The target was large ribosomal subunit protein uL23 from the Terrabacteria group.

Target sequence: MNIHEIIRRPILTEKSVRGNEAGKYTFEVAPGANKLAVKQAVEGIFSVQVRKVNVINIPGRVRRRGRYTYTSARMRKAIVTLAPGQKIDLESLT

Starting nanobody sequence: EVQLQASGGGLVQAGGSLRLSCAASRSISSMINFGWYRQAPGKQRELVASIARSGNTFYPDSVKGRFAISRDNAENTVYLQMNSLKPEDTAVYYCNTYDRRFREFWGQGTQVTVSS

Computed backbone of the complex, before any changes:
Amino acid sequence: MNIHEIIRRPILTEKSVRGNEAGKYTFEVAPGANKLAVKQAVEGIFSVQVRKVNVINIPGRVRRRGRYTYTSARMRKAIVTLAPGQKIDLESLT
Amino acid sequence: EVQLQASGGGLVQAGGSLRLSCAASRSISSMINFGWYRQAPGKQRELVASIARSGNTFYPDSVKGRFAISRDNAENTVYLQMNSLKPEDTAVYYCNTYDRRFREFWGQGTQVTVSS
């Protein structure tokens, strides 16, 4: 229950994909997810040893859709660094 | 979606063994992983074993060498073999899985009680 949604999705941008070569993987995570929760979730989902987790809050931004303005949703992301020699094959998941 | 049924819990003396089972309602070959977690009263839930589609496994230090996760695709079942059990292993044990869309599915818990 409460542990669902810690890892919401992998983030695959040119920048994040370059990080994969260095053993760093980026995910959108639940609001309020802490480093320990993210570490445990990644170890559970991918069966890899996690060395380090950095979490980052991305603030909402004012955006327009036609005549209307709205504030885009905030996002929390995590950059997960794996122990040396560990990999996650995110492309096989797509 | 998938439904998971965990079973095999019970009362066992310290030093004993139990094997938990997690039966899935559909083919487990399509899931990206399976995991076993436990939660003791008043404590946060913790991961105790996981197995990825690749076959790689992970165990935290607290159970490494004592617990073994395995899967049987023909029976659509994932197992947790727990050996050398200690009173500290007393908890409700849960299995979970993720599909390719990163949707998370949980089984109901099974109680494991290890007496001294």
């Amino acid at each position: 229950m409460n542990i669902h949604e810690i890892i919401r999705r992998p983030i695959l941008t040119e920048k994040s994909v370059r990080g994969n070569e260095a053993g760093k993987y980026t995910f959108e995570v639940a609001p309020g997810a802490n480093k320990l929760a993210v570490k445990q979730a990644v170890e559970g989902i991918f069966s890899v040893q996690v060395r380090k987790v950095n979490v980052i809050n991305i603030p909402g931004r004012v955006r327009r859709r036609g005549r209307y303005t709205y504030t885009s949703a905030r996002m929390r992301k995590a950059i997960v660094t794996l122990a040396p020699g560990q990999k996650i094959d995110l492309e096989s998941l797509t | 979606e998938v439904q998971l049924q965990a079973s095999g819990g019970g009362l066992v003396q310290a030093g004993g063994s139990l094997r938990l089972s997690c039966a899935a309602s559909r083919s487990i070959s399509s899931m990206i992983n399976f995991g076993w977690y436990r939660q003791a009263p008043g404590k946060q839930r913790e991961l105790v074993a996981s197995i990825a589609r690749s076959g790689n496994t992970f165990y935290p230090d607290s159970v490494k060498g004592r617990f073994a996760i395995s899967r049987d695709n023909a029976e659509n079942t994932v197992y947790l073999q727990m050996n050398s059990l200690k009173p500290e292993d007393t908890a409700v044990y849960y299995c979970n899985t993720y599909d390719r869309r990163f949707r998370e599915f949980w089984g109901q818990g099974t109680q494991v009680t290890v007496s001294s």

All structures and binding effects here are computed predictions, not measurements, and may be mistaken.

## R100M

The R100M mutant, in CDR3 (residues numbered sequentially along each chain), was predicted to bind about as tightly as the starting design, which remained the baseline. Arg100 had only grazed target Leu93, whereas the hydrophobic methionine rested against it. Binder Glu104 also lost contact with target His4 and rearranged its hydrogen bonding to Glu5, possibly offsetting any gain.

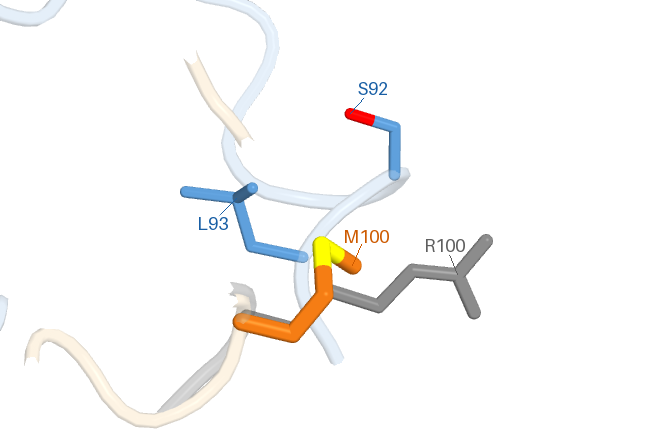
R100M beside target Ser92 and Leu93, with the old side chain gray, the new one orange and target residues blue. Dashes in these pictures mark polar contacts in a single prediction; a bond that most other predictions lack is treated as absent in the text.

## I32W

I32W, in CDR1, gave a poorer predicted binder and was dropped. Ile32 had leaned on target Leu93, and tryptophan reached Ser92 as well, but binder Glu104 lost its hydrogen bond to the target Glu5 backbone. The bulky ring may have disturbed the fit elsewhere.

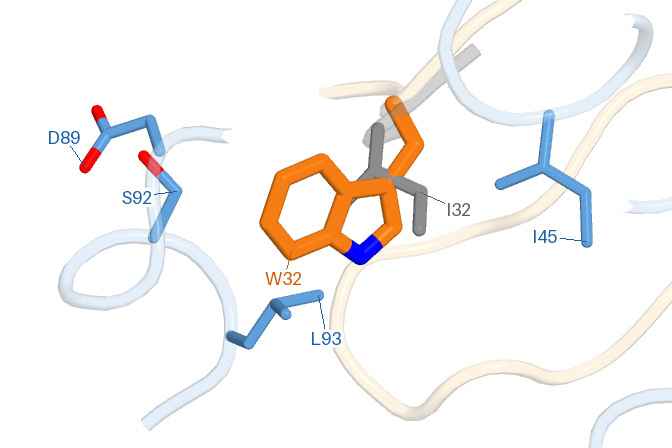
I32W with target Ile45, Asp89, Ser92 and Leu93.

## F102L

The modelled interaction got stronger with F102L, in CDR3, and this mutant became the baseline. Phe102 had contacted target Ile7, Pro10, Phe46 and Leu93; leucine kept only Leu93. Binder Asn56 and Glu104 lost hydrogen bonds, but binder Arg100 gained them, from its side chain to the target Ser92 backbone and between its own backbone and that of Thr94. The smaller side chain may have let CDR3 settle against the target's C-terminal end.

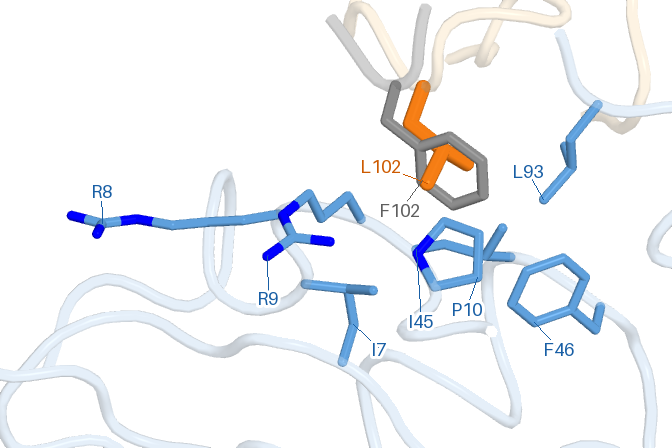
F102L among target Ile7, Pro10, Phe46 and Leu93.

## I51L/L102M

The I51L/L102M mutant was predicted to bind more weakly and was not kept. In CDR2, Leu51 preserved the hydrogen bond to target Ser47, which used the binder's backbone. Met102 touched target Ile7 in addition to Leu93, and binder Asn56 recovered its backbone bond to Ser47. These gains did not explain the decline, and neither mutation was tested alone.

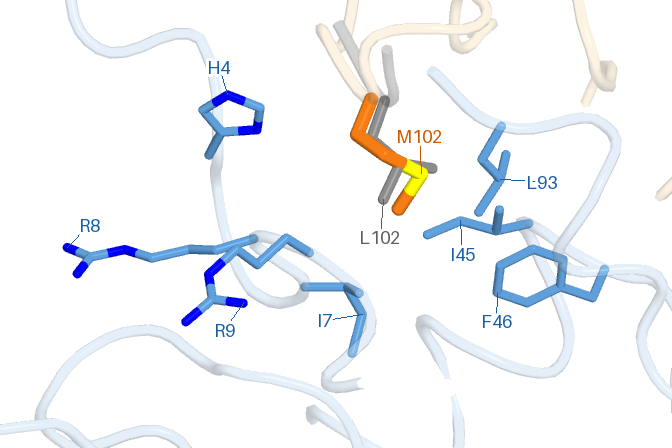
L102M with target Ile7, Phe46 and Leu93.

## I32T

With I32T, the modelled interaction became much weaker, so the baseline stood. Threonine made no stable target contact where isoleucine had met Leu93, and binder Arg100 lost its bond to the target Ser92 backbone. Taken with I32W, this suggested that position 32 needed a medium-sized hydrophobic side chain.

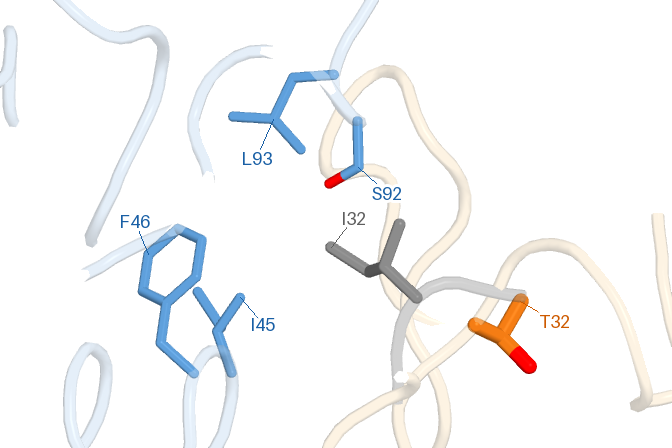
I32T near target Ile45, Phe46, Ser92 and Leu93.

## S29T/L102F

S29T/L102F produced a far poorer predicted binder and was discarded. Neither serine nor threonine at CDR1 position 29 held a lasting target contact. Phe102 regained target Ile7, Pro10 and Phe46, while binder Arg100 lost its bonds to target Ser92 and Thr94. This fitted the idea that the ring hindered those bonds, although S29T could have contributed to so large a decline.

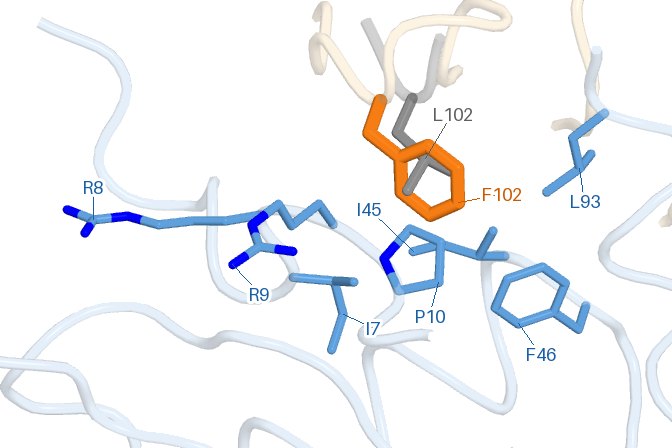
L102F among target Ile7, Pro10, Phe46 and Leu93.

## N56R

The CDR2 mutant N56R was predicted to bind more tightly and became the new baseline. Asn56 had only brushed target Ser47. Arginine hydrogen-bonded to the backbones of target Phe46, Ser47 and Lys87, while its own backbone bonded to Ser47. Its long reach and branched, donor-rich tip probably suited this cluster of backbone carbonyls.

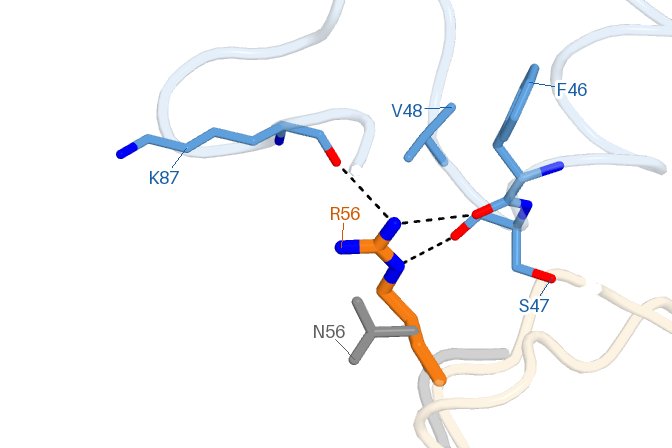
N56R with target Phe46, Ser47, Val48 and Lys87.

## F58L

F58L, also in CDR2, weakened the modelled interaction and was set aside. Phe58 had lain across target Glu43, Ser47, Val48 and Gln49, and leucine no longer reached Gln49. Binder framework residues Tyr37, Arg45 and Leu47 also lost packing or hydrogen bonds with target Gln40. The broad aromatic ring may have helped seat the neighbouring framework.

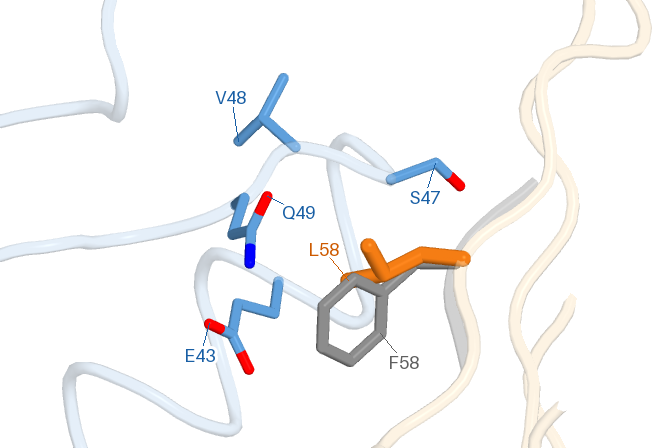
F58L beside target Glu43, Ser47, Val48 and Gln49.

## E104Q

Predicted binding was essentially unchanged by E104Q, in CDR3, and the baseline kept glutamate. Glu104 had touched target Glu5 and bonded to it through the binder backbone; glutamine instead lay against target His4 and bonded to its backbone. Binder Asn33 also gained a bond to the target Ile45 backbone. Removing a negative charge beside Glu5 brought no evident benefit.

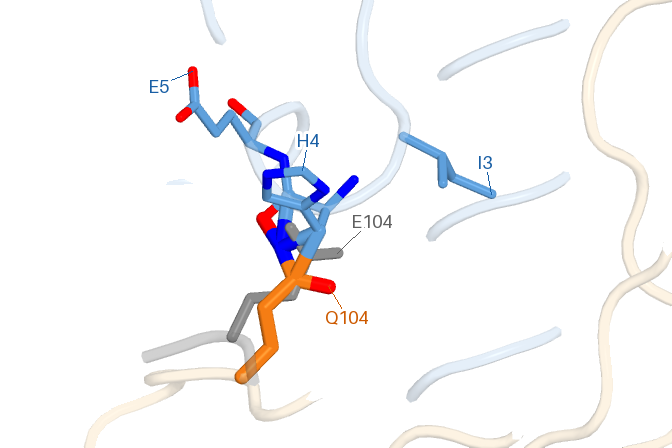
E104Q near target Ile3, His4 and Glu5.

## N33T

The CDR1 mutant N33T was neither a better nor a poorer predicted binder and was not carried forward. Asn33 had bonded to the target Gly44 backbone and touched Ile45. Threonine added a bond to the Ile45 backbone and contact with Phe46. Losses elsewhere may have cancelled these gains: binder Tyr37 and Arg45 let go of target Gln40, and the binder Arg56 backbone lost its bond to target Ser47.

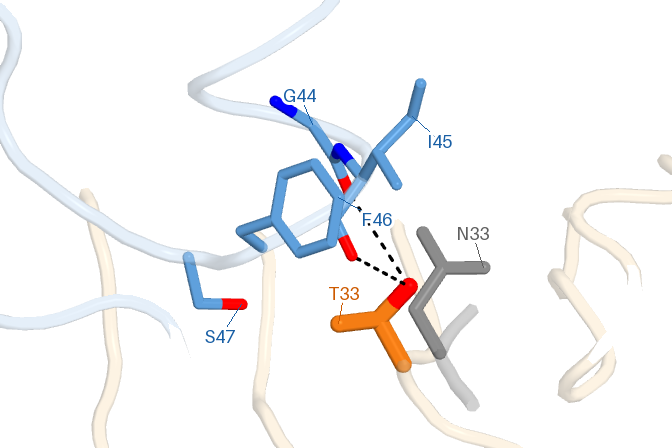
N33T with target Gly44, Ile45, Phe46 and Ser47.

## N33G/Y98H

N33G/Y98H made a better predicted binder, and both mutations entered the baseline. Gly33 gave up the bond to target Gly44 and scarcely reached Ile45, while His98 in CDR3 lay against Ile45 as tyrosine had. Binder Ile32 now met target Ile45 too, although the binder Arg56 backbone lost its bond to target Ser47. Smaller side chains may have made room for closer hydrophobic packing, but neither mutation could be credited separately.

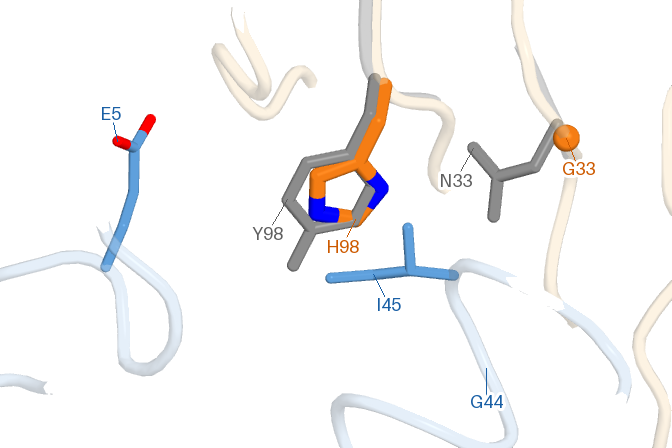
N33G/Y98H with target Glu5, Gly44 and Ile45.

## S50T

The S50T mutant, in CDR2, was predicted to bind far more weakly and was rejected. Ser50 had sat against target Gly44, hydrogen-bonding to Ser47 and the Glu43 backbone. Threonine kept the Ser47 bond but switched from the Glu43 backbone to that of Gly44, and binder Tyr37, Arg45 and Leu47 lost packing or bonds with target Gln40. The extra methyl group probably crowded a close approach to the target helix.

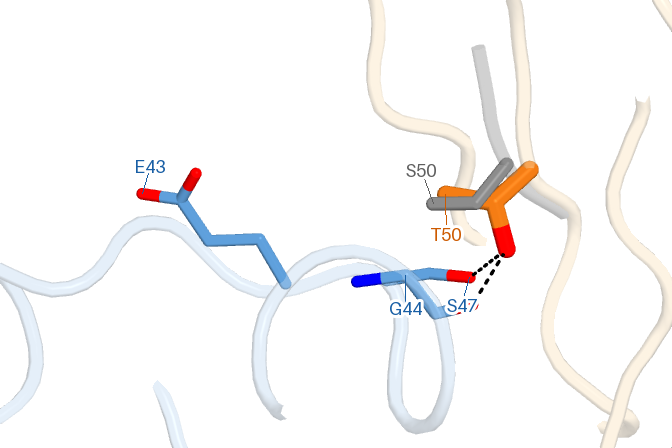
S50T beside target Glu43, Gly44 and Ser47.

## R56K

R56K left the modelled interaction about as strong as before, and arginine stayed. Lysine retained the bond to the target Ser47 backbone, lost those to Phe46 and Lys87, and found Gln86. A long, positively charged donor seemed to matter more than its exact partners.

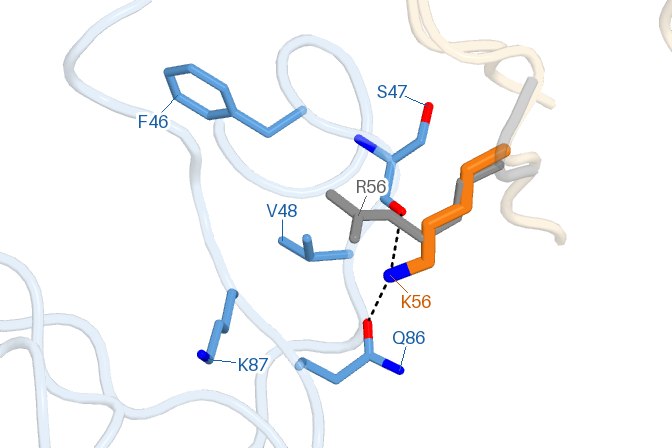
R56K with target Phe46, Ser47, Gln86 and Lys87.

## R100V

R100V made no appreciable difference to predicted binding and was not adopted. Valine could not reproduce arginine's side-chain bond to the target Ser92 backbone, but it preserved both the packing and the backbone pairing with Thr94. The Ser92 bond therefore looked dispensable.

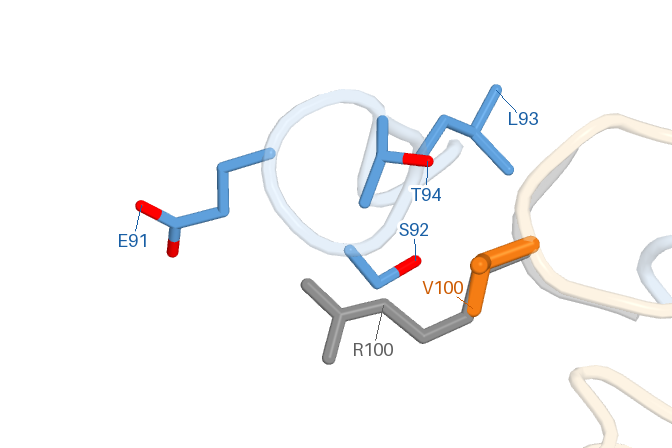
R100V near target Ser92, Leu93 and Thr94.

## R100K

The R100K mutant was a comparable predicted binder, leaving the baseline unchanged. Lysine only skimmed target Ser92, Leu93 and Thr94, without arginine's hydrogen bonds. That these could go at no clear cost cast doubt on them as the full explanation for the earlier F102L gain.

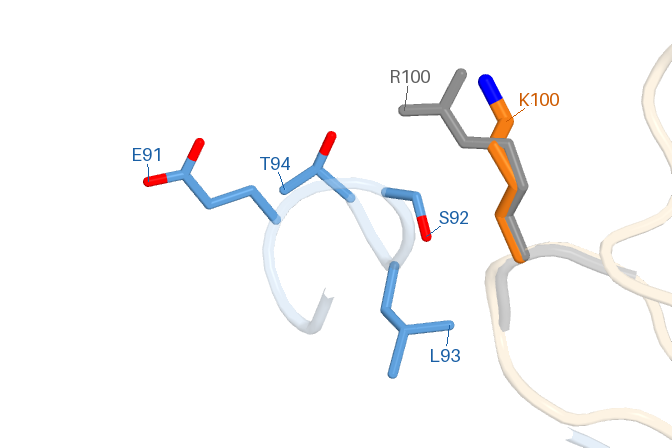
R100K alongside target Ser92, Leu93 and Thr94.

## G33D/R100I

G33D/R100I yielded a much poorer predicted binder and was dropped. In the baseline, Gly33 had lightly touched target Ile45 and Arg100 had bonded to target Ser92 and Thr94. The mutant could not be placed reliably on the target, so its contacts offered no explanation. Since position 100 had tolerated other residues, a charged aspartate beside hydrophobic Ile45 was the likelier cause, but it was not tested alone.

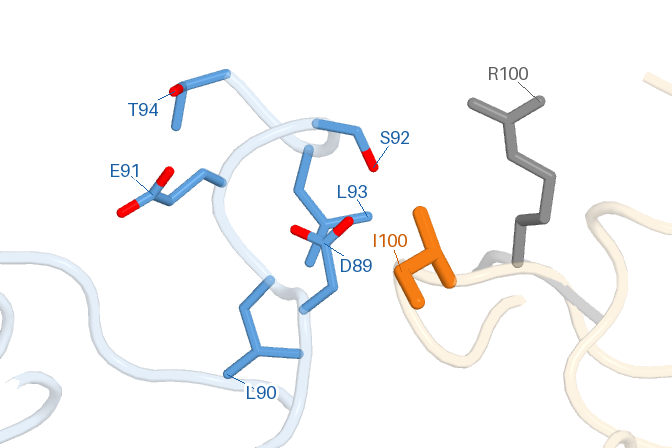
R100I with target Asp89 through Thr94.

## The final design

The best design combined N33G/N56R/Y98H/F102L. It was predicted to bind far more tightly than the starting nanobody, and its interface was modelled with confidence.

Final sequence: EVQLQASGGGLVQAGGSLRLSCAASRSISSMIGFGWYRQAPGKQRELVASIARSGRTFYPDSVKGRFAISRDNAENTVYLQMNSLKPEDTAVYYCNTHDRRLREFWGQGTQVTVSS

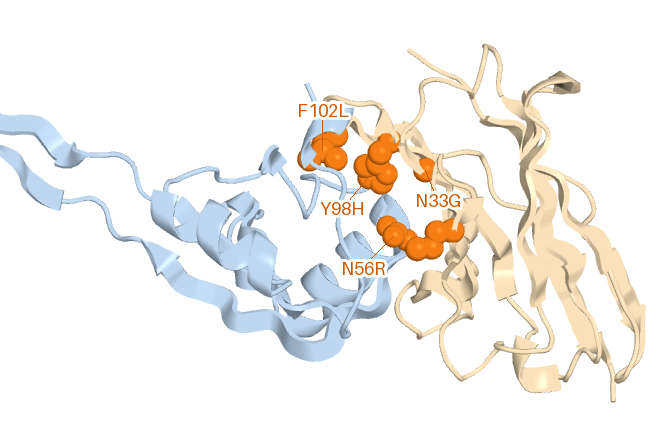
The final complex, with the target pale blue, the binder pale orange and side chains that differ from the start as orange spheres.

## What the predictions favored

The predictions favored a binder whose CDR2 and framework sat closely on the target from Gln40 to Gln49. On the binder, that meant a small serine at 50, an aromatic ring at 58 and a long, positive donor at 56, either arginine or lysine, with Tyr37, Arg45 and Leu47 meeting target Gln40.

Around target Ile45 and Leu93, they favored medium-sized hydrophobic side chains, binder Ile32 and Leu102, together with the Gly33 and His98 pair. Binder positions 100 and 104 tolerated the single mutations tried.

The modelled results argued against threonine at binder position 50, leucine at 58, and a bulky or small polar residue at 32. Phenylalanine at 102 was also disfavored, while the cases against Met102 and Asp33 rested only on double mutants. Extra contacts alone did not reliably strengthen predicted binding; side chains sized to their surroundings appeared to matter more.